User: An exposed phenylalanine sits among the lysines on a helix of my target, the ribonuclease P protein component from Candidatus Wildermuthbacteria. How does my nanobody meet it?

Target sequence: MLPRIHRLKKKKDFDVVFKGKKGAEEDGLVFRFVPNKLEYGRFGFVIGKNVSSRATVRNLVRRRLSALVRKHALEEKYWIDGIFVAKPGLELKKNKELEEIMIRLVKKIGLPQGAA

Starting nanobody: QVQLVETGGGLVQPGGSLKLSCAASGSILYLFSMGWYRQAPGKQRELVATMDNLGSTRSEDSVKGRFTISRDNAKNTVYLQMNSLKPEDTAVYYCNAEDLYNGETEYWGQGTQVTVSS

Folding the sequences together gives this model.
Amino acid sequence: MLPRIHRLKKKKDFDVVFKGKKGAEEDGLVFRFVPNKLEYGRFGFVIGKNVSSRATVRNLVRRRLSALVRKHALEEKYWIDGIFVAKPGLELKKNKELEEIMIRLVKKIGLPQGAA
Amino acid sequence: QVQLVETGGGLVQPGGSLKLSCAASGSILYLFSMGWYRQAPGKQRELVATMDNLGSTRSEDSVKGRFTISRDNAKNTVYLQMNSLKPEDTAVYYCNAEDLYNGETEYWGQGTQVTVSS
Repeated sequence: MLPRIHRLKKKKDFDVVFKGKKGAEEDGLVFRFVPNKLEYGRFGFVIGKNVSSRATVRNLVRRRLSALVRKHALEEKYWIDGIFVAKPGLELKKNKELEEIMIRLVKKIGLPQGAA
Repeated sequence: QVQLVETGGGLVQPGGSLKLSCAASGSILYLFSMGWYRQAPGKQRELVATMDNLGSTRSEDSVKGRFTISRDNAKNTVYLQMNSLKPEDTAVYYCNAEDLYNGETEYWGQGTQVTVSS
């Protein structure tokens, strides 16, 4: 689970990310983002009822995505506000598959690393 | 806080069409997944169609090809176009807004009656 400072929390910050229209998709995982001025990353996760009507399933997907962000230190590598959005079918992916999807998605986007 | 008001229900003959409207009192852009549900007498409320916050739509198999969800962002309104109506489509139709920012919060309209009979 991401530390609190690395979680995108405010509604207005989610609106800014979605309005910005930057992002990509890989195998049912969508990522949207904007650069921020915080010298670290903040991440949010959106899993709607179109993925599963069961809250336990949606929360599991959220936890798996959050753990992968932390495993790959995305919140330290990139100075962005980013949101991962699950599409139907993502809840059926195994942990290894989900990790590979996220890695390909991040490489596809070519996220700017923090200040060097 | 979002308030939802459905309109456009009524009595229609089999094979006919109706267009339901769901007017929202607050912005439903970016952070809401919108849906139409229906409940026939003696049955559980069931999902009919959804539109996620990115604009992707899905209709359930029982209405696929006949019902289409759409939205007009300028009017803050979501629609359900219902074609080739059958008696089994008779139900109260509800608009739903799922707040994706707060995954536990959703809003429901009061419903509009659709009756398909000769």

Reply: That is target F18, numbering each chain sequentially rather than by an antibody scheme. The binder's Y30, L31 and L54 gather around it, while CDR3 reaches target F14, V46 and several lysines. All structures here are generated by a model, and their effects on binding are computed rather than measured. The starting nanobody is our reference until a design beats it.

User: Binder Y101, in CDR3, hydrogen-bonds to the target's K9 backbone and lies against K9, K10, K11 and F14. Is Y101->W an upgrade?

Reply: No, it's a predicted downgrade. The model cannot place this design reliably, so there are no new contacts to read. The larger ring may not fit this arrangement of the loop.

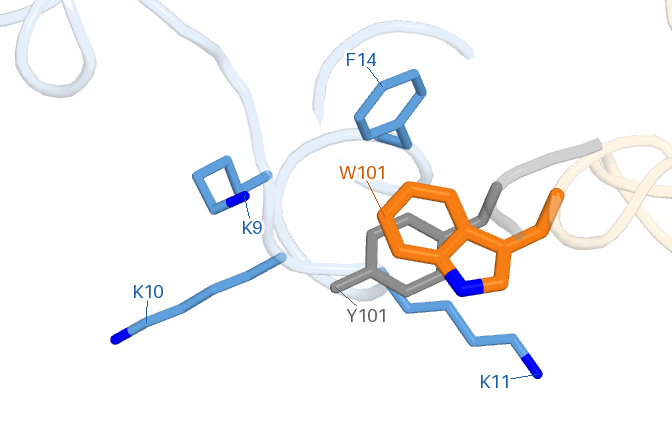
Y101->W beside target K9, K10, K11 and F14, with the old side chain gray, the new one orange and target residues blue. The close-ups each come from a single predicted structure, whose polar contacts are dashed; only those that persist from model to model count as bonds in the text.

User: Binder E106, also in CDR3, forms a salt bridge with target K49. Does E106->N improve or worsen binding?

Reply: It is predicted to worsen it, and the pose becomes uncertain. Asparagine is shorter and neutral, so it probably cannot replace the charge pair.

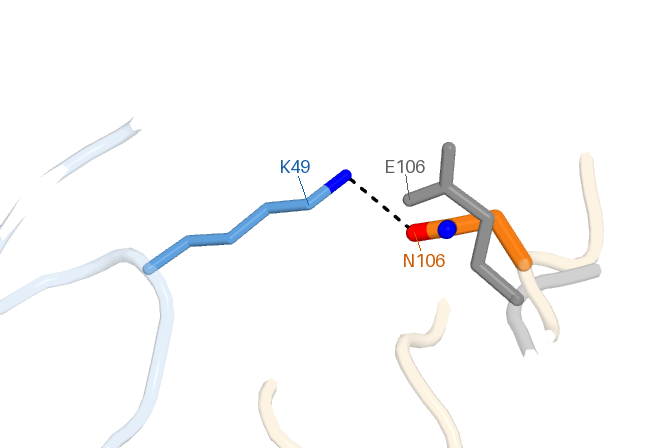
E106->N near target K49.

User: Binder Y30, in CDR1, touches target F18 and K19, and L54, in CDR2, touches F18, V30 and V85. Will the target be bound less tightly after Y30->F with L54->G?

Reply: Yes, less tightly in the prediction, with no dependable pose. Glycine removes a whole side chain from a hydrophobic patch, making it the likelier cause, but the edits aren't separated.

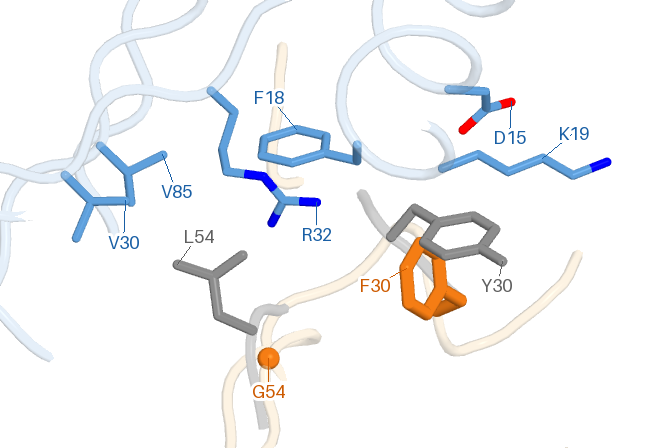
Y30->F and L54->G overlaid on the reference pose, near target F18, K19, V30 and V85.

User: Following Y101->E, which replaces the ring beside target F14 and the lysines, how does the binder compare?

Reply: It is expected to bind worse than the reference, and its placement is unresolved. An acid seems a natural partner for lysines, but their hydrocarbon stems and F14 may prefer a broad ring.

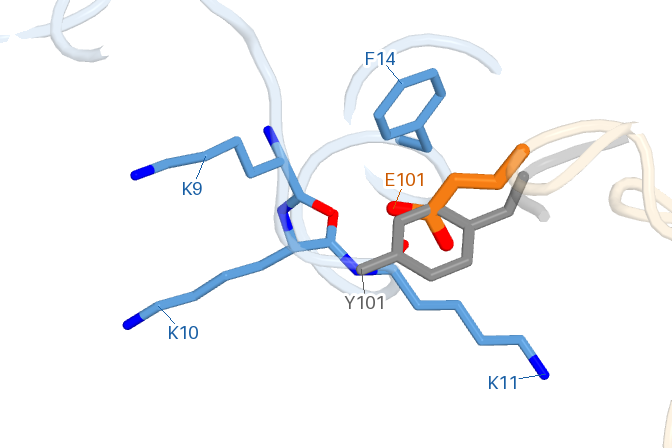
Y101->E overlaid on the reference pose, near target K9, K10, K11 and F14.

User: Binder L29, in CDR1, has no consistent contact with the target. Is L29->I an upgrade?

Reply: No, it's a computed downgrade, without a trustworthy pose. Contacts don't explain this, though branching next to the backbone might disturb the loop.

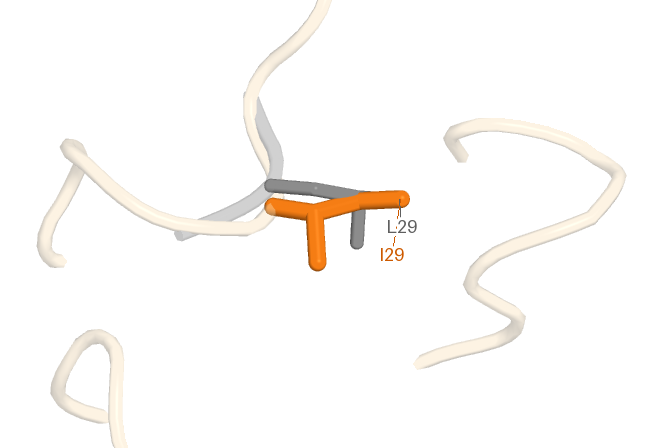
L29->I, with no target residue close enough to draw.

User: Back at the salt bridge with target K49, does E106->T help or hurt?

Reply: It hurts predicted binding and leaves the pose unclear. Threonine, like asparagine, lacks glutamate's reach and charge, which suggests the starting pose relies on that bridge.

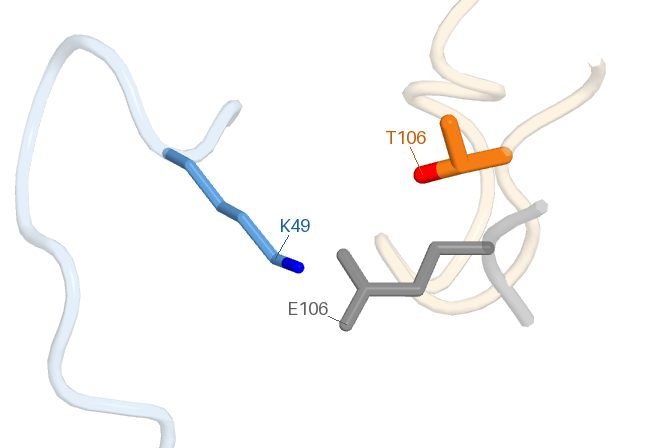
E106->T near target K49.

User: Y30->A removes the ring that meets target F18 and K19. Will the target be bound less tightly?

Reply: No, about equally tightly by prediction, so the reference stays. A30 touches target D15 and F18, and its backbone hydrogen-bonds to D15. Binder D52 and S56 gain hydrogen bonds to target N50, while binder E98 loses one to the K49 backbone. The tyrosine seems dispensable, or these changes offset its loss.

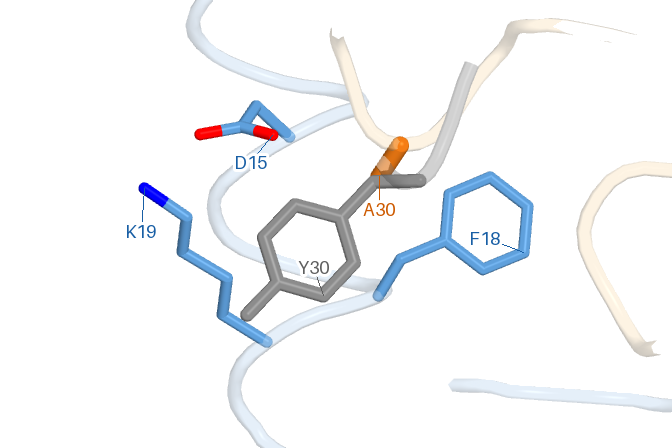
Y30->A beside target D15, F18 and K19.

User: Binder L100, in CDR3, rests against target V46. How does the binder compare following L100->I?

Reply: It is predicted to bind far better, and this becomes the reference. I100 reaches target F14 and F18 as well as V46, and the pose shifts. Binder Y37, in the framework, now hydrogen-bonds to target K49, and binder D52 to N50. Binder L31 leaves F18, and E98 loses its backbone hydrogen bond and close packing with K49. Isoleucine's branching probably fits better between the target's helix and strand, reseating the whole binder.

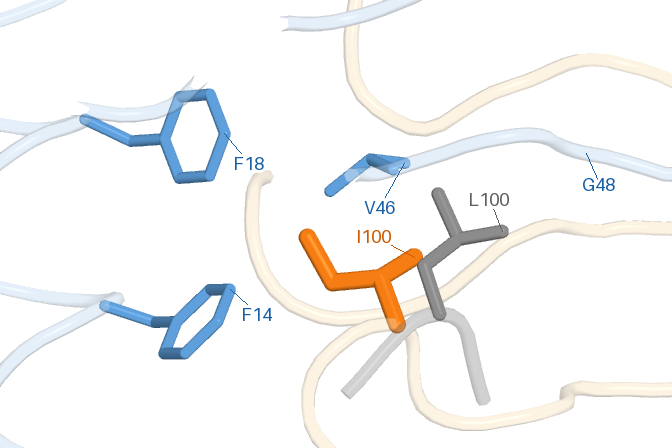
L100->I among target F14, F18, V46 and G48.

User: In this reference, binder Y101 touches target K11 and F14. Is Y101->M an upgrade?

Reply: No, it's a large predicted downgrade. Yet M101 touches target K9, K10, K11 and F14, and binder D99 and E106 gain salt bridges to K11 and K49, while binder L31 loses target D15. These contacts hardly explain the drop, but a flexible chain may be a poor substitute for a flat ring.

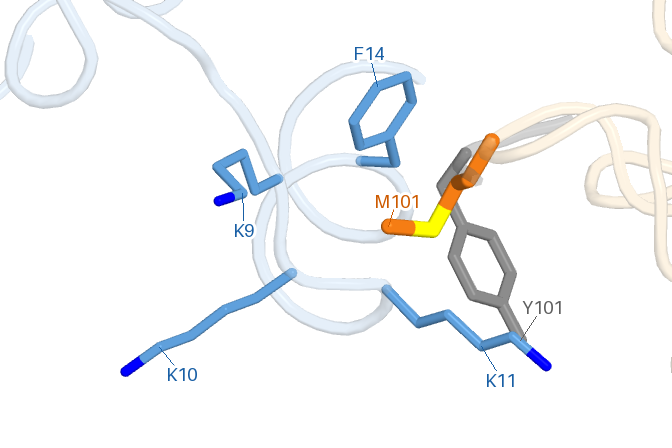
Y101->M beside target K9, K10, K11 and F14.

User: Binder Y30 lies against target F18 and K19, while N53, in CDR2, only grazes F18, V46 and V85. Does Y30->K with N53->I improve or worsen binding?

Reply: It worsens it greatly in the model, which finds no convincing pose. Lysine could be repelled by nearby target lysines, or isoleucine could crowd the strands. This design can't tell them apart.

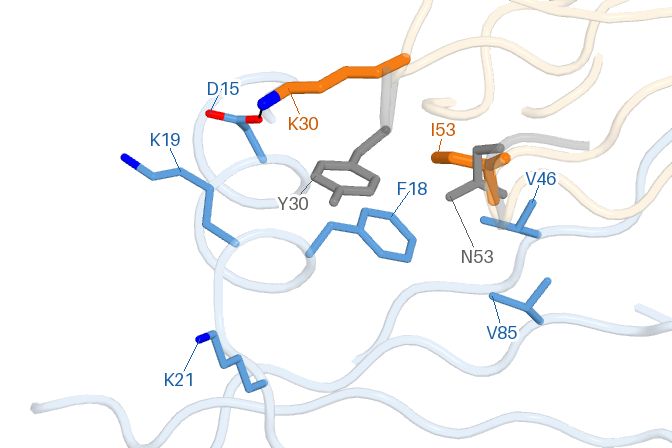
Y30->K and N53->I near target D15, F18, K19, V46 and V85.

User: Binder E98, in CDR3, now forms a salt bridge with target K49. Will the target be bound less tightly after E98->L?

Reply: Yes, much less tightly, according to the prediction. No reliable pose emerges, plausibly because leucine leaves the lysine without its countercharge.

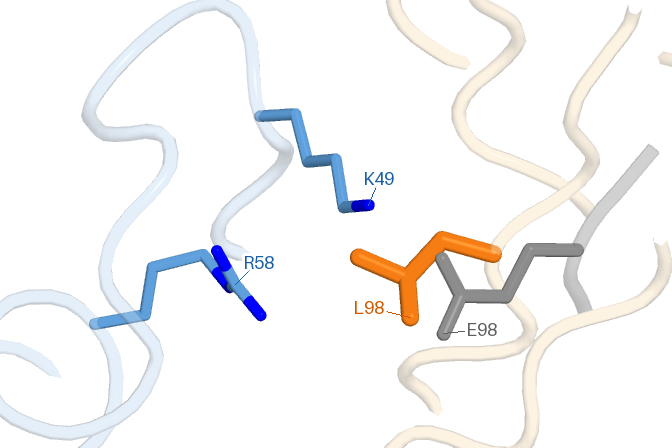
E98->L near target K49 and R58.

User: How does the binder compare following N53->W alone, at that light contact with target F18, V46 and V85?

Reply: It is expected to bind far worse, and its position is uncertain. Together with the isoleucine design, this suggests little room for hydrophobic bulk here, or a loop that needs asparagine for its shape.

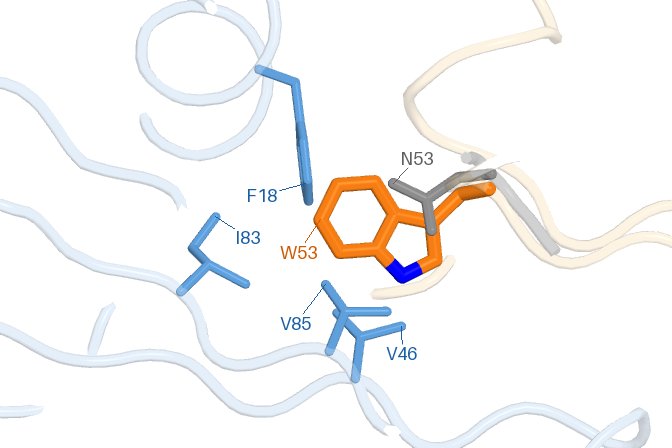
N53->W overlaid on the reference pose, near target F18, V46, I83 and V85.

User: Binder L31, in CDR1, sits against target K11, F14 and D15. Is L31->A an upgrade?

Reply: No, it's a steep computed downgrade. A31 just brushes K11 and D15 and misses F14. A methyl group is probably too short to cover this face of the helix.

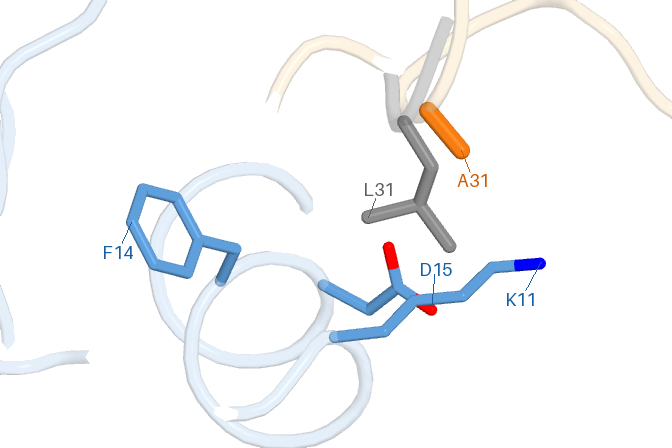
L31->A beside target K11, F14 and D15.

User: With I100 in place, binder Y101 meets target K11 and F14. Does Y101->W improve or worsen binding in this setting?

Reply: It improves predicted binding and becomes the reference, keeping I100. W101 spreads across target K9, K10, K11 and F14, and binder Y30 gains a hydrogen bond to target D15. The same edit lowered predicted binding in the starting nanobody, so the shifted pose probably lets the wider ring lie along the lysine stems.

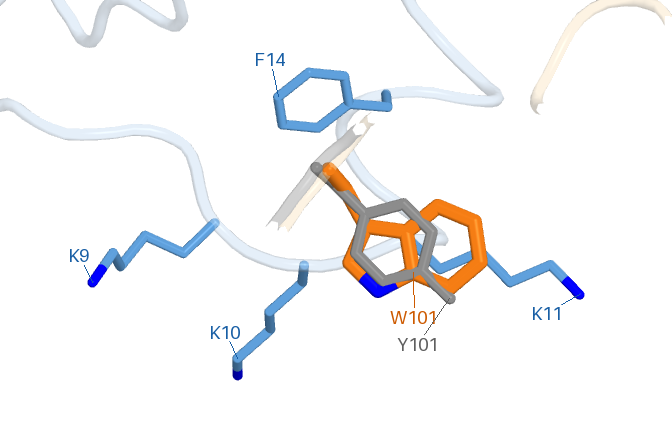
Y101->W beside target K9, K10, K11 and F14.

User: Binder Y30 now hydrogen-bonds to target D15 and touches K19. Binder S56, in CDR2, hydrogen-bonds to target N50 through both backbone and side chain, and touches K87. Will the target be bound less tightly after Y30->K with S56->T?

Reply: No, more tightly in the prediction, and both edits join the reference. K30 lies against target F18. T56 keeps just the backbone bond to N50 and touches K87 and P88. Its extra methyl may add useful packing, but neither edit can be credited alone. Since K30 is tolerated here, N53->I looks the likelier problem in the earlier pair, although the background differs.

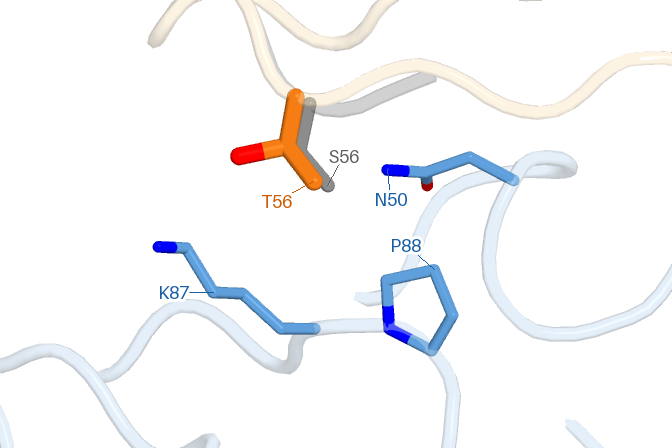
S56->T beside target N50, K87 and P88.

User: Binder E98 still pairs with target K49. How does the binder compare following E98->W?

Reply: It is modelled to bind far worse, with no settled pose. Tryptophan could stack along a lysine, but as with leucine, the lost charge seems to matter more.

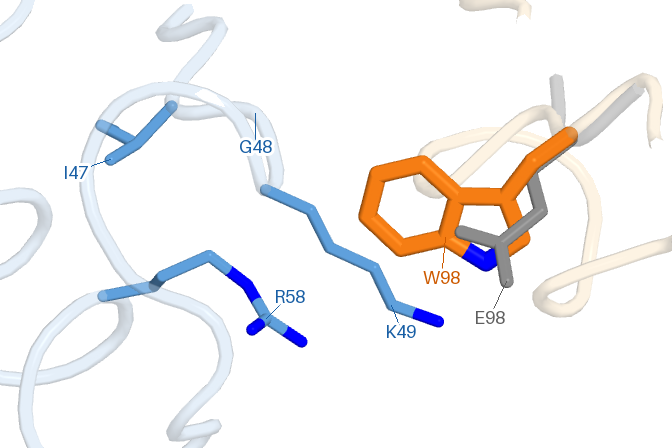
E98->W overlaid on the reference pose, near target G48, K49 and R58.

User: Binder W101 covers target K10, K11 and F14. Is W101->L an upgrade?

Reply: No, it's a major predicted downgrade. L101 keeps K11 and F14 but loses K10. Binder K30 also leaves target F18, and binder T50 loses its contact with K49 and its hydrogen bond to the N50 backbone. As with methionine, hydrophobicity without a ring appears insufficient.

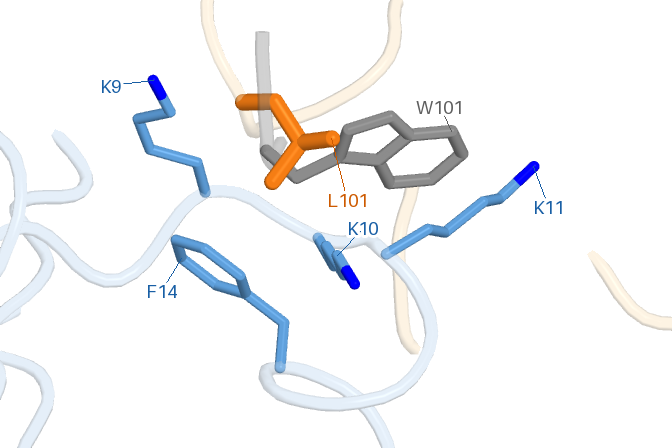
W101->L beside target K9, K10, K11 and F14.

User: Binder L54 nestles against target F18, V30 and V85. Does L54->N help or hurt?

Reply: It hurts badly in the prediction, and the pose is unreliable. Asparagine is close to leucine in size, so the likely cost is a polar amide on a greasy patch. That also fits the earlier glycine design.

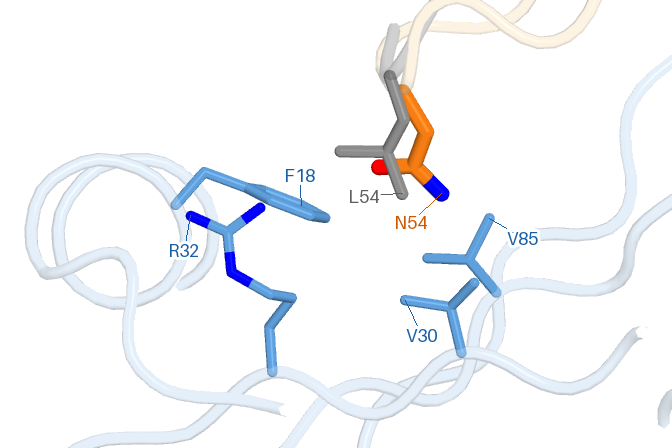
L54->N overlaid on the reference pose, near target F18, V30, R32 and V85.

User: E98->Y puts a tyrosine where the acid pairs with target K49. Will the target be bound less tightly?

Reply: Yes, far less tightly by prediction, and the binder can't be placed with confidence. A hydroxyl apparently cannot stand in for the carboxylate. Every replacement here is both neutral and bulkier, so crowding may contribute too.

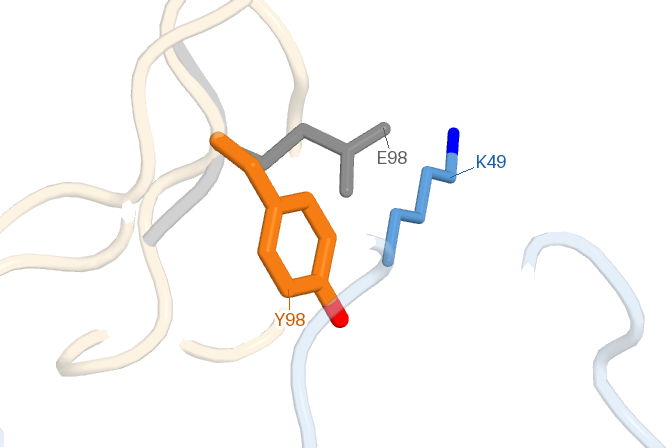
E98->Y overlaid on the reference pose, near target K49.

User: Which design is best overall, and what does this target want from a binder?

Reply: The best carries Y30->K, S56->T, L100->I and Y101->W. It is predicted to bind far better than the start, with a confidently modelled interface.

Final nanobody: QVQLVETGGGLVQPGGSLKLSCAASGSILKLFSMGWYRQAPGKQRELVATMDNLGTTRSEDSVKGRFTISRDNAKNTVYLQMNSLKPEDTAVYYCNAEDIWNGETEYWGQGTQVTVSS

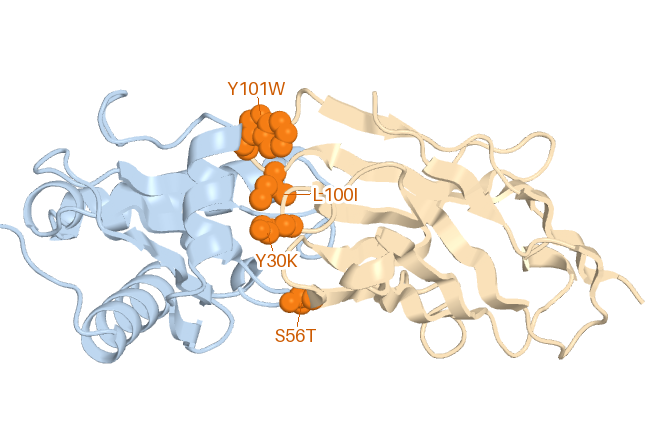
The whole final complex, with the target pale blue, the binder pale orange and the side chains that differ from the start as orange spheres.

The predictions favor aliphatic side chains over the target's hydrophobic center: binder I100 against F14, F18 and V46, L54 against F18, V30 and V85, and L31 against K11, F14 and D15. Beside these they favor an aromatic ring at binder position 101, across target K10, K11 and F14, with tryptophan preferred only once I100 is present.

At the polar edge they favor an acid facing target K49, supplied by binder E98 in the final design, with E106 apparently important in the starting pose. Binder Y37 also hydrogen-bonds to K49, and T50, D52 and T56 to target N50. Binder position 30 seems comparatively forgiving.

They disfavor neutralizing those glutamates, shrinking L31, making position 54 tiny or polar, adding hydrophobic bulk at 53, and giving up the ring at 101. Even L29->I, away from the target, is disfavored in the starting design.